The target is a Reelin domain-containing protein from the fish group Otophysi, possibly just one domain of it: MMPRHGGTEPQPNPAPYTIHPSSTTFQTGNPITVVIKGPDYRGVLLEARSGSDSKAIGTWQTPPSDTKFLACSGNQQGAITHANTNIKNNSTIYTWIPPATAKNVVFMATVAQQRTVFWVHVKSSTLTSGE

The starting binder is a nanobody, numbered sequentially along its chain: QVQLVESGGGLVQSGDSLRLSCTASGRISFIYNVGWYRQAPGKRRELVADIDSVGDTEYADSVKGRFTISRDNTKDTVYLQMNSLKPEDTAVYYCNAFTFRTGVSYWGKGTQVTVSS

In silico complex, binder last:
């Protein structure tokens, strides 16, 4: 393992994680469940974004074990992050509530296997607003 | 974008204490790691201490027991309490923050710490 002399950096190779929402369409107020599939992980920051907007949108429901809300863009339930370094895995389910104003949504995560082994910009496919 | 502003450096005598502060512009809760690094003239920049988003810390062996890193997310600030300072602690101290959302590292401009014997 190479020493890190210039600060902590993300892994340069493609992430071994994929983000799986329960549907590719959403309706305002109707929950979407989200699973991050891949190797076990200890760190996470998960949010939903609209288009190229850097603001997190929608609200997350009660975080699964070992995670907590992270306030984002003035929203106390705007993101989910790890609460500890316990293992999260394919059975960890995150629940998101779509807002009224979104048309296209991408889930985006940073996922850490270990303190210094993490990937950024893990993205879902685009979800579209439906009836 | 995150801006980091260090403060608290200065000239002190051996055995004195200093507290460095690193304040982030409004977004420290998205930062995975915040760390203090130092660089003495002619030497490579080295990790002094870091703290992650859940409060877990790591220290260089040369500062263990003397330095304490802490973070206050309500103030978007990370502190380095430096006790029992020695001349070999003389360096420019840099704050580094790694943001989880963008995967980008941000550096402060550095603050000079000079410890006279």
């Amino acid at each position: 393992m190479m020493p890190r002399h210039g600060g902590t950096e993300p892994q340069p190779n493609p992430a071994p994680y994929t983000i799986h929402p329960s549907s590719t369409t959403f309706q305002t107020g109707n929950p979407i469940t989200v699973v991050i599939k891949g190797p076990d992980y200890r760190g996470v920051l998960l949010e939903a974004r609209s288009g190229s907007d850097s603001k997190a949108i929608g609200t997350w429901q009660t975080p699964p074990s070992d995670t907590k809300f992270l306030a984002c863009s003035g929203n106390q339930q705007g993101a989910i992050t790890h609460a500890n370094t316990n293992i999260k895995n394919n059975s960890t389910i995150y629940t998101w509530i779509p807002p009224a104003t979104a048309k296209n949504v991408v889930f985006m995560a940073t996922v850490a296997q270990q303190r210094t082994v993490f990937w950024v910009h893990v993205k879902s496919s685009t979800l579209t607003s439906g009836e | 974008q995150v801006q980091l502003v260090e403060s608290g450096g200065g000239l002190v005598q051996s055995g004195d204490s200093l507290r460095l502060s690193c304040t982030a512009s409004g977004r420290i809760s998205f930062i995975y790691n915040v760390g203090w690094y130092r660089q003495a003239p002619g030497k490579r920049r080295e990790l002094v201490a870091d703290i992650d988003s859940v409060g877990d810390t790591e220290y260089a062996d040369s500062v263990k027991g003397r330095f304490t890193i802490s973070r206050d997310n309500t103030k978007d600030t990370v502190y380095l309490q430096m006790n029992s300072l020695k001349p070999e602690d003389t360096a420019v101290y840099y704050c580094n923050a790694f943001t989880f959302r963008t995967g980008v590292s941000y550096w402060g401009k550095g603050t000079q710490v000079t410890v006279s014997s």

The site combines a strand surface, including target Val44, Leu45, Glu47, His82, Thr110 and Phe118, with loops carrying Arg115 and the N-terminal stretch around His5 to Thr8. The binder's CDR3 lies against the strands, acidic CDR2 residues meet Arg115, and framework residues line the N-terminal stretch. All structures and binding effects here are computed, and none has been measured. Each variant is built from the incumbent, the best design so far, and compared with it.

Would Ile51 to Phe with Arg101 to Glu make the binder better? Binder Ile51, in CDR2, grazes target Arg115. Arg101, in CDR3, forms a salt bridge with target Glu47 and a hydrogen bond to the Ser54 backbone, but sits near the like-charged Arg49.

Result: Probably not; it looks far worse, and the starting design stays. No reliable pose emerges, so the new contacts are unknown. Glutamate facing Glu47 could turn attraction into repulsion, but the bulky Phe51 may also be responsible.

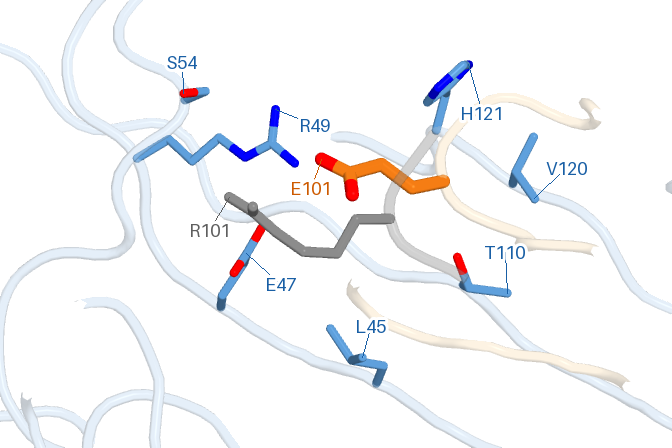
Arg101 to Glu near target Glu47, Arg49 and Ser54, with the variant laid onto the earlier pose, the old side chain gray, the new one orange and target residues blue. Throughout, dashed lines are the polar contacts of just the one model drawn; a bond that most other predictions lack is treated as absent in the text.

Do Asn33 to Leu and Ser105 to Asn make the binder stick better? Binder Asn33, in CDR1, hydrogen-bonds to target Thr8, which Ser105 in CDR3 only brushes.

Result: Yes, predicted binding improves, and both replacements enter the incumbent. Leu33 rests against Thr8, while Asn105 lies against target Gly7 and hydrogen-bonds to the Thr8 backbone. Binder Tyr37 gains a bond to the Gly7 backbone. A closer hold on this loop plausibly helps, though neither replacement can be credited alone.

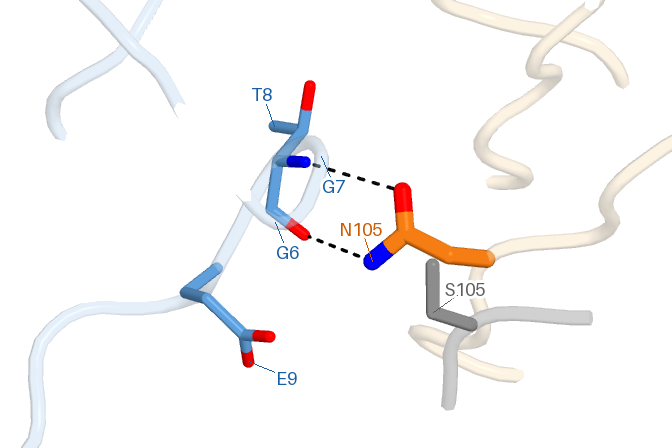
Ser105 to Asn beside target Gly6, Gly7, Thr8 and Glu9.

What is the effect of Asp56 to Asn? This CDR2 residue hydrogen-bonds to target Arg115 through its own backbone.

Result: Neutral, in the prediction, so the incumbent stands. Asn56 keeps the same bond. A contact made by the main chain presumably has little need of the side chain's charge.

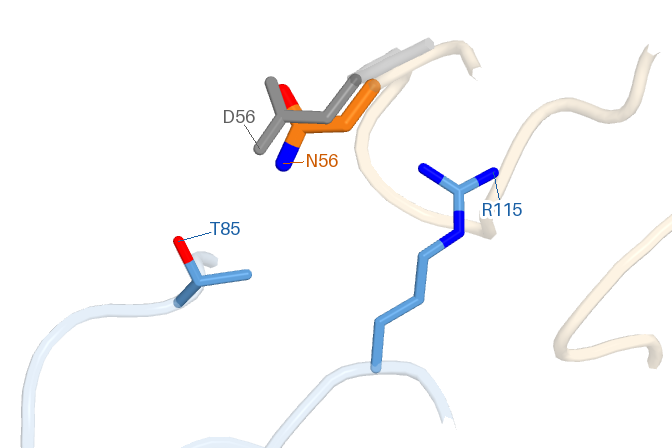
Asp56 to Asn near target Thr85 and Arg115.

What is the verdict on Asp56 to Glu with Arg101 to Leu? Binder Asp56 has its backbone bond to Arg115. Arg101 now lies against target Leu45, Glu47 and Cys72, with its salt bridge and Ser54 bond intact.

Result: Unfavorable, with weaker predicted binding, and the pair is dropped. Glu56 preserves the backbone bond, but Leu101 retains only the Leu45 contact. Leucine can neither pair with Glu47 nor donate a side-chain hydrogen bond, which makes it the likelier cause.

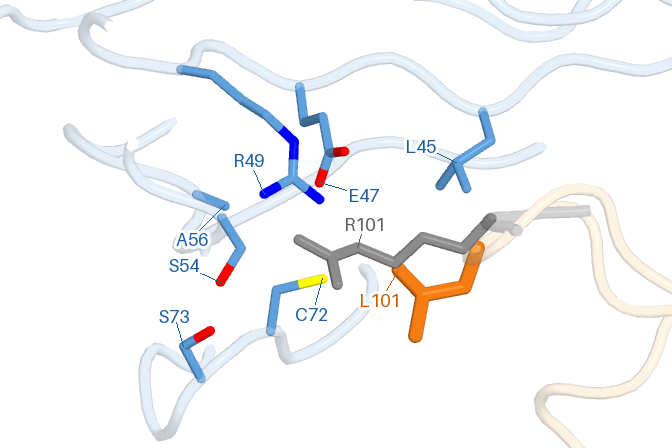
Arg101 to Leu among target Leu45, Glu47, Arg49, Ser54 and Cys72.

Is Phe98 to Met enhancing, neutral or detrimental? This CDR3 ring sits against target Thr8 and Phe118.

Result: Strongly enhancing for modelled affinity, and the variant becomes the incumbent. Met98 keeps only the Phe118 contact, and binder Arg101 loses Ser54 and Cys72. However, binder Phe100 now reaches target Gly43 and Ala112, and Phe30 reaches His82. A slimmer, flexible side chain may let these rings settle more closely onto the target, so a replacement's value can lie in what its neighbors gain.

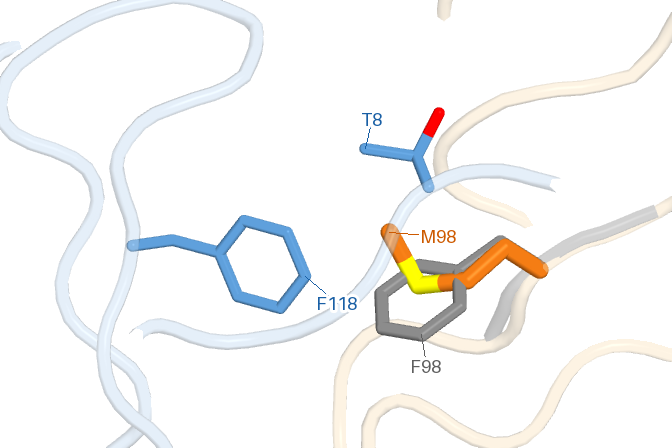
Phe98 to Met beside target Thr8 and Phe118.

Do Ile28 to Thr and Ser53 to Asp make this a better binder? Binder Ile28, in CDR1, has no lasting contact with the target. Ser53, in CDR2, hydrogen-bonds to target His82.

Result: Yes, they are predicted to, and both are carried forward. Thr28 stays clear of the target, while Asp53 keeps the bond and also presses against His82. Binder Phe30 trades His82 for Leu45 and Cys72, Arg101 regains Ser54, and Tyr37 loses its Gly7 bond. A carboxylate is a good partner for histidine, though Thr28 could contribute indirectly through the shape of CDR1.

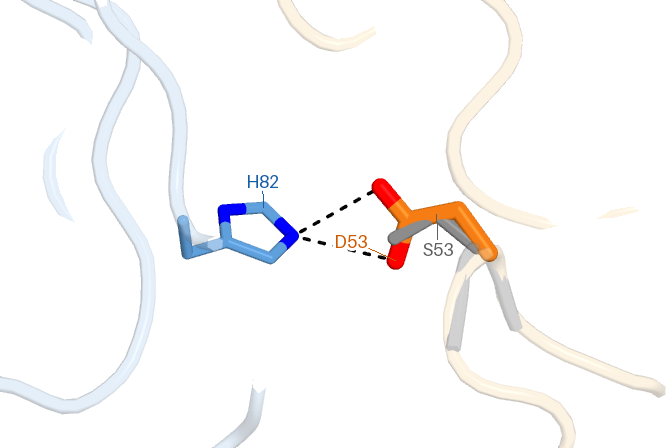
Ser53 to Asp beside target His82.

Would Asn96 to His make the binder better? Binder Asn96, at the base of CDR3, only skims target Gly7.

Result: Probably not; it looks worse, and the incumbent holds. His96 lies against Gly7, binder Glu58 forms a salt bridge with Arg115, and Asn105 bonds to Glu9, but Phe100 loses target Phe118. That nonpolar contact may outweigh the gains, although the contacts alone do not settle it.

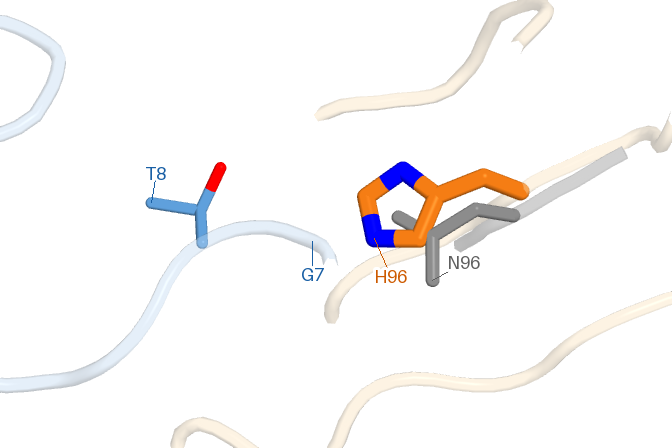
Asn96 to His near target Gly7 and Thr8.

Do Tyr59 to Ile and Thr102 to Val make the binder stick better? Binder Tyr59, in CDR2, grazes target Met1, and Thr102, in CDR3, grazes Val120 and His121.

Result: No, predicted binding is much worse, and neither is kept. Ile59 makes no steady contact, and Val102 remains as marginal as the threonine. Yet the pose shifts, separating binder Tyr32 from Arg115, Leu33 from Thr8 and Tyr37 from Gly7. One or both replacements may alter how the loops are presented.

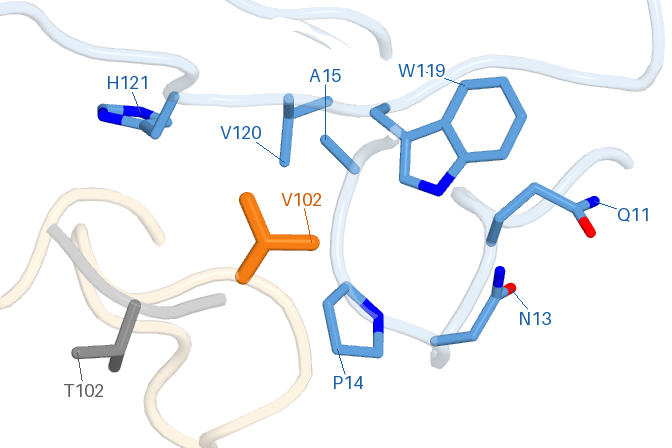
Thr102 to Val near target Trp119, Val120 and His121, with the old binder laid onto the new pose.

What is the effect of Ile51 to Glu with Asn105 to Lys? Binder Ile51 just brushes Arg115, while Asn105 lies against Gly7 and bonds to the Thr8 backbone.

Result: Strongly negative, as computed, so the incumbent remains. Glu51 forms no salt bridge with Arg115, and Lys105 bonds to the Gly6 and Thr8 backbones but no longer rests on Gly7. Binder Glu58 and Met98 gain contacts, while Phe30, Tyr32 and Tyr37 lose Cys72, Arg115 and His5, respectively. Position 51 usually faces into a nanobody's core, where a charge could be disruptive, but Lys105 may share the blame.

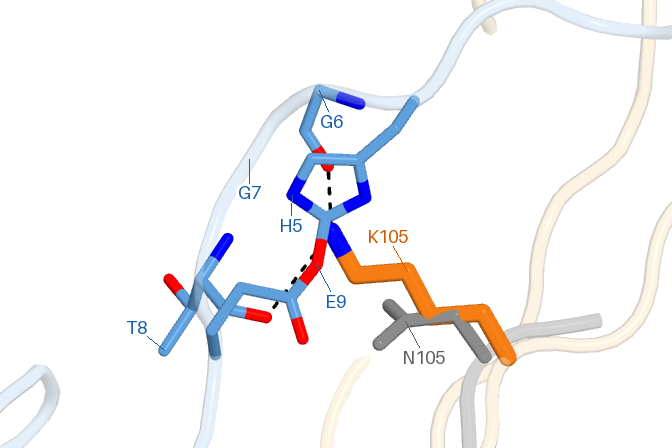
Asn105 to Lys along target His5 to Glu9.

What is the verdict on Tyr32 to Leu with Thr57 to Ser? Binder Tyr32, in CDR1, touches target His82 and Arg115 and hydrogen-bonds to the Arg115 backbone. Thr57, in CDR2, hardly meets Arg115.

Result: Unfavorable; binding is expected to weaken, and the pair is discarded. Leu32 only grazes His82, and Ser57 stays peripheral. Binder Tyr37 regains its Gly7 bond and Met98 touches Thr8, apparently too little to compensate. Losing tyrosine's reach and hydroxyl is the more plausible cause.

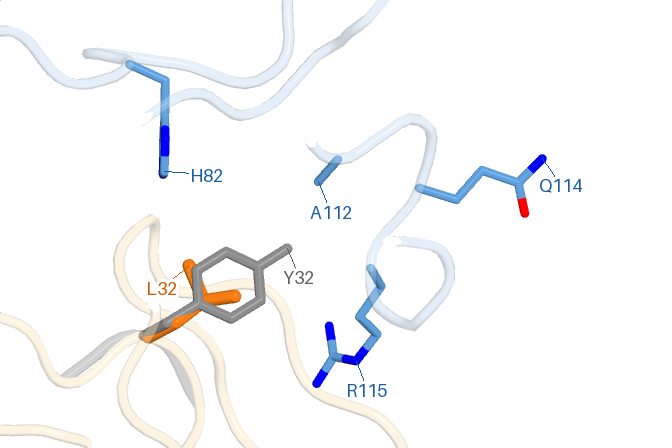
Tyr32 to Leu near target His82, Ala112, Gln114 and Arg115.

Is Asp50 to Trp enhancing, neutral or detrimental? In the incumbent, this CDR2 aspartate forms salt bridges with target Arg4 and Arg115.

Result: Severely detrimental to predicted affinity, and the incumbent is unchanged. Trp50 lies against Arg115 and Thr116, but the salt bridges vanish, and binder Asp52 loses its packing against Arg115 and Asp56 its backbone bond. A large neutral ring seems a poor substitute for a compact charge between arginines.

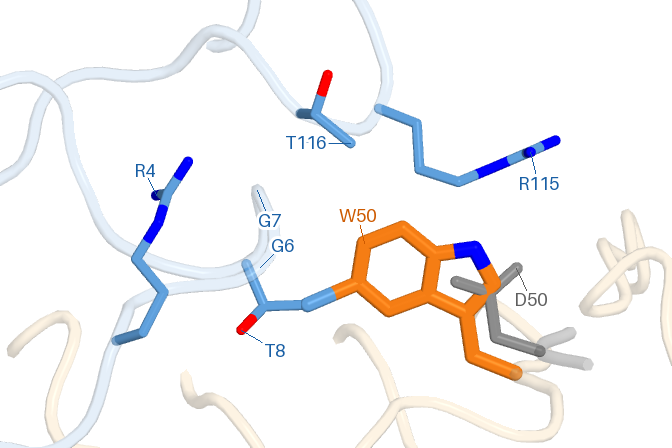
Asp50 to Trp among target Arg4, Arg115 and Thr116.

Do Ile51 to Val and Asn96 to Leu make this a better binder? Both old residues touch the target only lightly, Ile51 at Arg115 and Asn96 at Gly7.

Result: No, a far worse one in the model, and neither is retained. Val51 has no steady contact, and Leu96 skims target Arg4. Binder Glu58 gains its Arg115 salt bridge, but Tyr32 loses its hydrogen bond, Leu33 leaves Thr8, and Tyr37 leaves His5. With histidine also unfavorable at 96, that position may lack room for larger side chains. Ile51 could matter too, but it is never replaced alone.

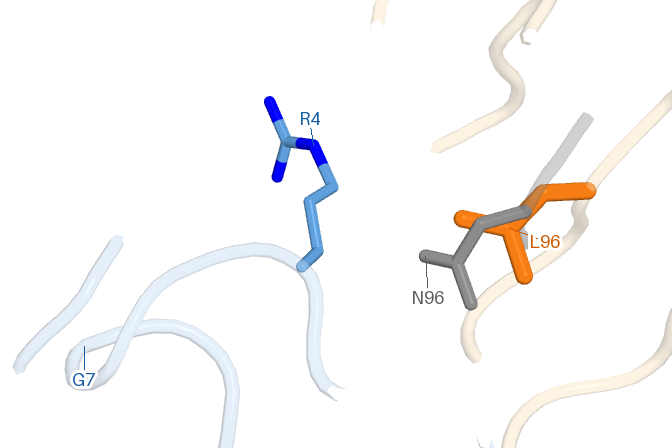
Asn96 to Leu near target Arg4 and Gly7.

Would Asp56 to Glu on its own make the binder better? The aspartate still contributes its backbone bond to target Arg115.

Result: Probably not; it looks unchanged, and Asp56 stays. Glu56 keeps that bond and reaches target Thr85, touching it and hydrogen-bonding to it, with no evident benefit. Although the incumbent has changed since, this supports Leu101 as the cause of the earlier paired loss.

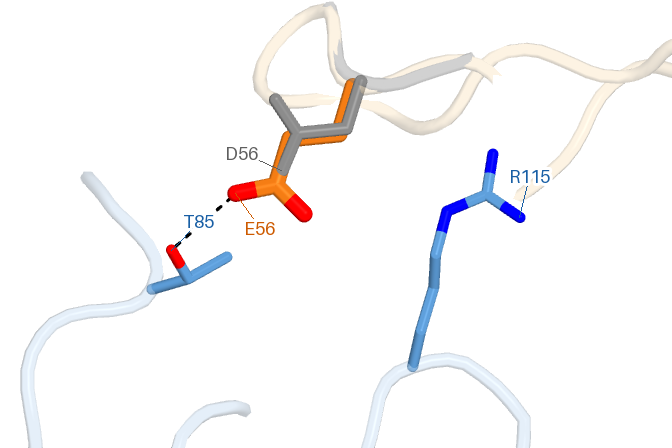
Asp56 to Glu beside target Thr85 and Arg115.

Does Asp56 to Tyr make the binder stick better? Here an aromatic ring takes the place of the acid whose backbone holds Arg115.

Result: No, predicted binding stays roughly where it is, as does the incumbent. Tyr56 preserves the backbone bond and hydrogen-bonds to target Thr85. Asparagine, glutamate and tyrosine all fare like aspartate, suggesting that the main chain does the useful work here.

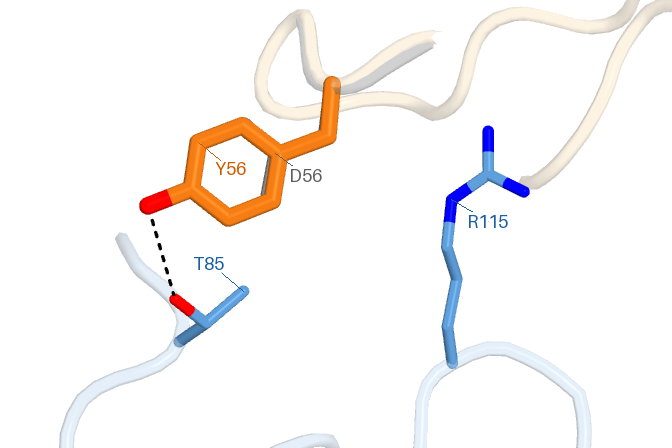
Asp56 to Tyr beside target Thr85 and Arg115.

What is the effect of Phe30 to Tyr? This CDR1 ring nestles against target Leu45, Leu70 and Cys72.

Result: Neutral, by prediction, so Phe30 remains. Tyr30 keeps those contacts and adds a hydrogen bond to target Glu47. The new bond may only repay the cost of stripping water from the polar groups.

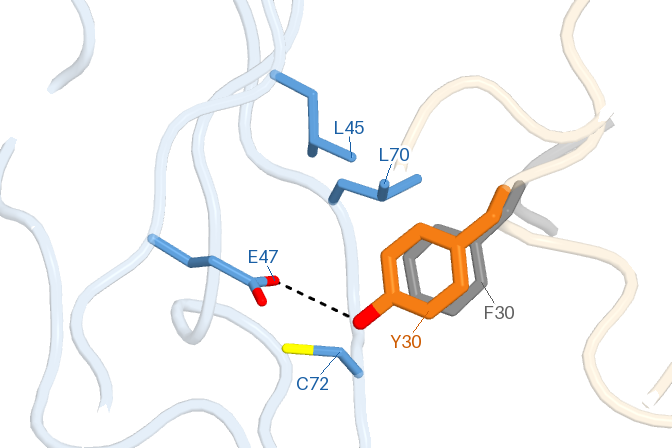
Phe30 to Tyr among target Leu45, Glu47, Leu70 and Cys72.

What is the verdict on Tyr59 to Leu? The binder's tyrosine makes only glancing contact with target Met1.

Result: Neutral, with computed binding about the same, and the incumbent stays. Leu59 has no steady contact, binder Tyr37 loses His5, and Asp50 loses its Arg4 salt bridge. Tyrosine thus seems dispensable, so the earlier paired loss may stem from Val102 or from isoleucine's particular shape. Asp50's bridge to Arg115 may also matter more than that to Arg4.

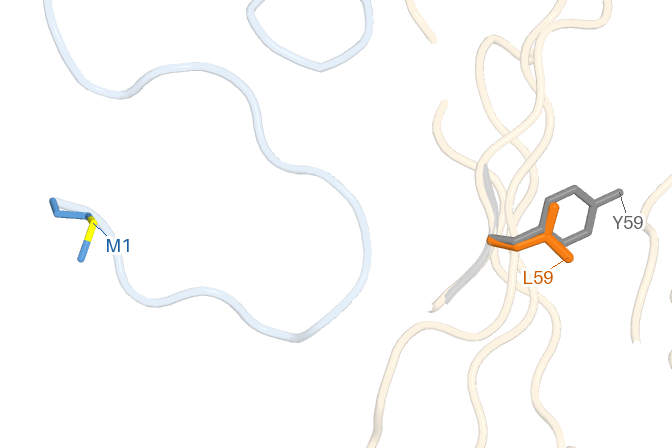
Tyr59 to Leu near target Met1.

The best design overall carries Ile28 to Thr, Asn33 to Leu, Ser53 to Asp, Phe98 to Met and Ser105 to Asn. It is predicted to bind far better than the start, with a confidently modelled interface: QVQLVESGGGLVQSGDSLRLSCTASGRTSFIYLVGWYRQAPGKRRELVADIDDVGDTEYADSVKGRFTISRDNTKDTVYLQMNSLKPEDTAVYYCNAMTFRTGVNYWGKGTQVTVSS

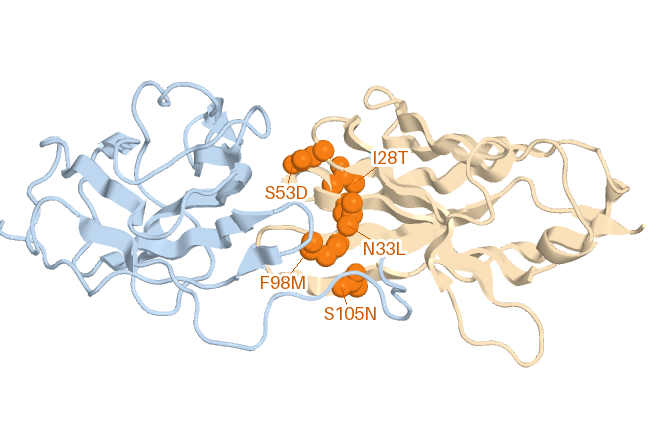
The final complex, with the target pale blue, the binder pale orange and side chains that differ from the start as orange spheres.

What, then, does this target want? The predictions favor nonpolar cover for its strands: binder Phe100 across the patch around Leu45, Thr110 and Phe118, flexible methionine beside it at 98, and phenylalanine or tyrosine at 30 against Leu45, Leu70 and Cys72. They favor complementary charge, with Asp50 and Asp52 facing target Arg115 and Arg101 facing Glu47. Binder Tyr32 spans His82 and Arg115, and Asp53, introduced alongside Thr28, suits His82. The target's N-terminal loop appears best served by Leu33 and Asn105 together, supported by framework Tyr37 and Trp107.

The same predictions argue against a bulky neutral residue at binder position 50 and larger side chains at 96 and, less certainly because the replacements are paired, against giving up Tyr32, Ile51, Arg101 or Thr102. Position 56 tolerates varied side chains, but extra hydrogen bonds from there or from position 30 bring no predicted gain.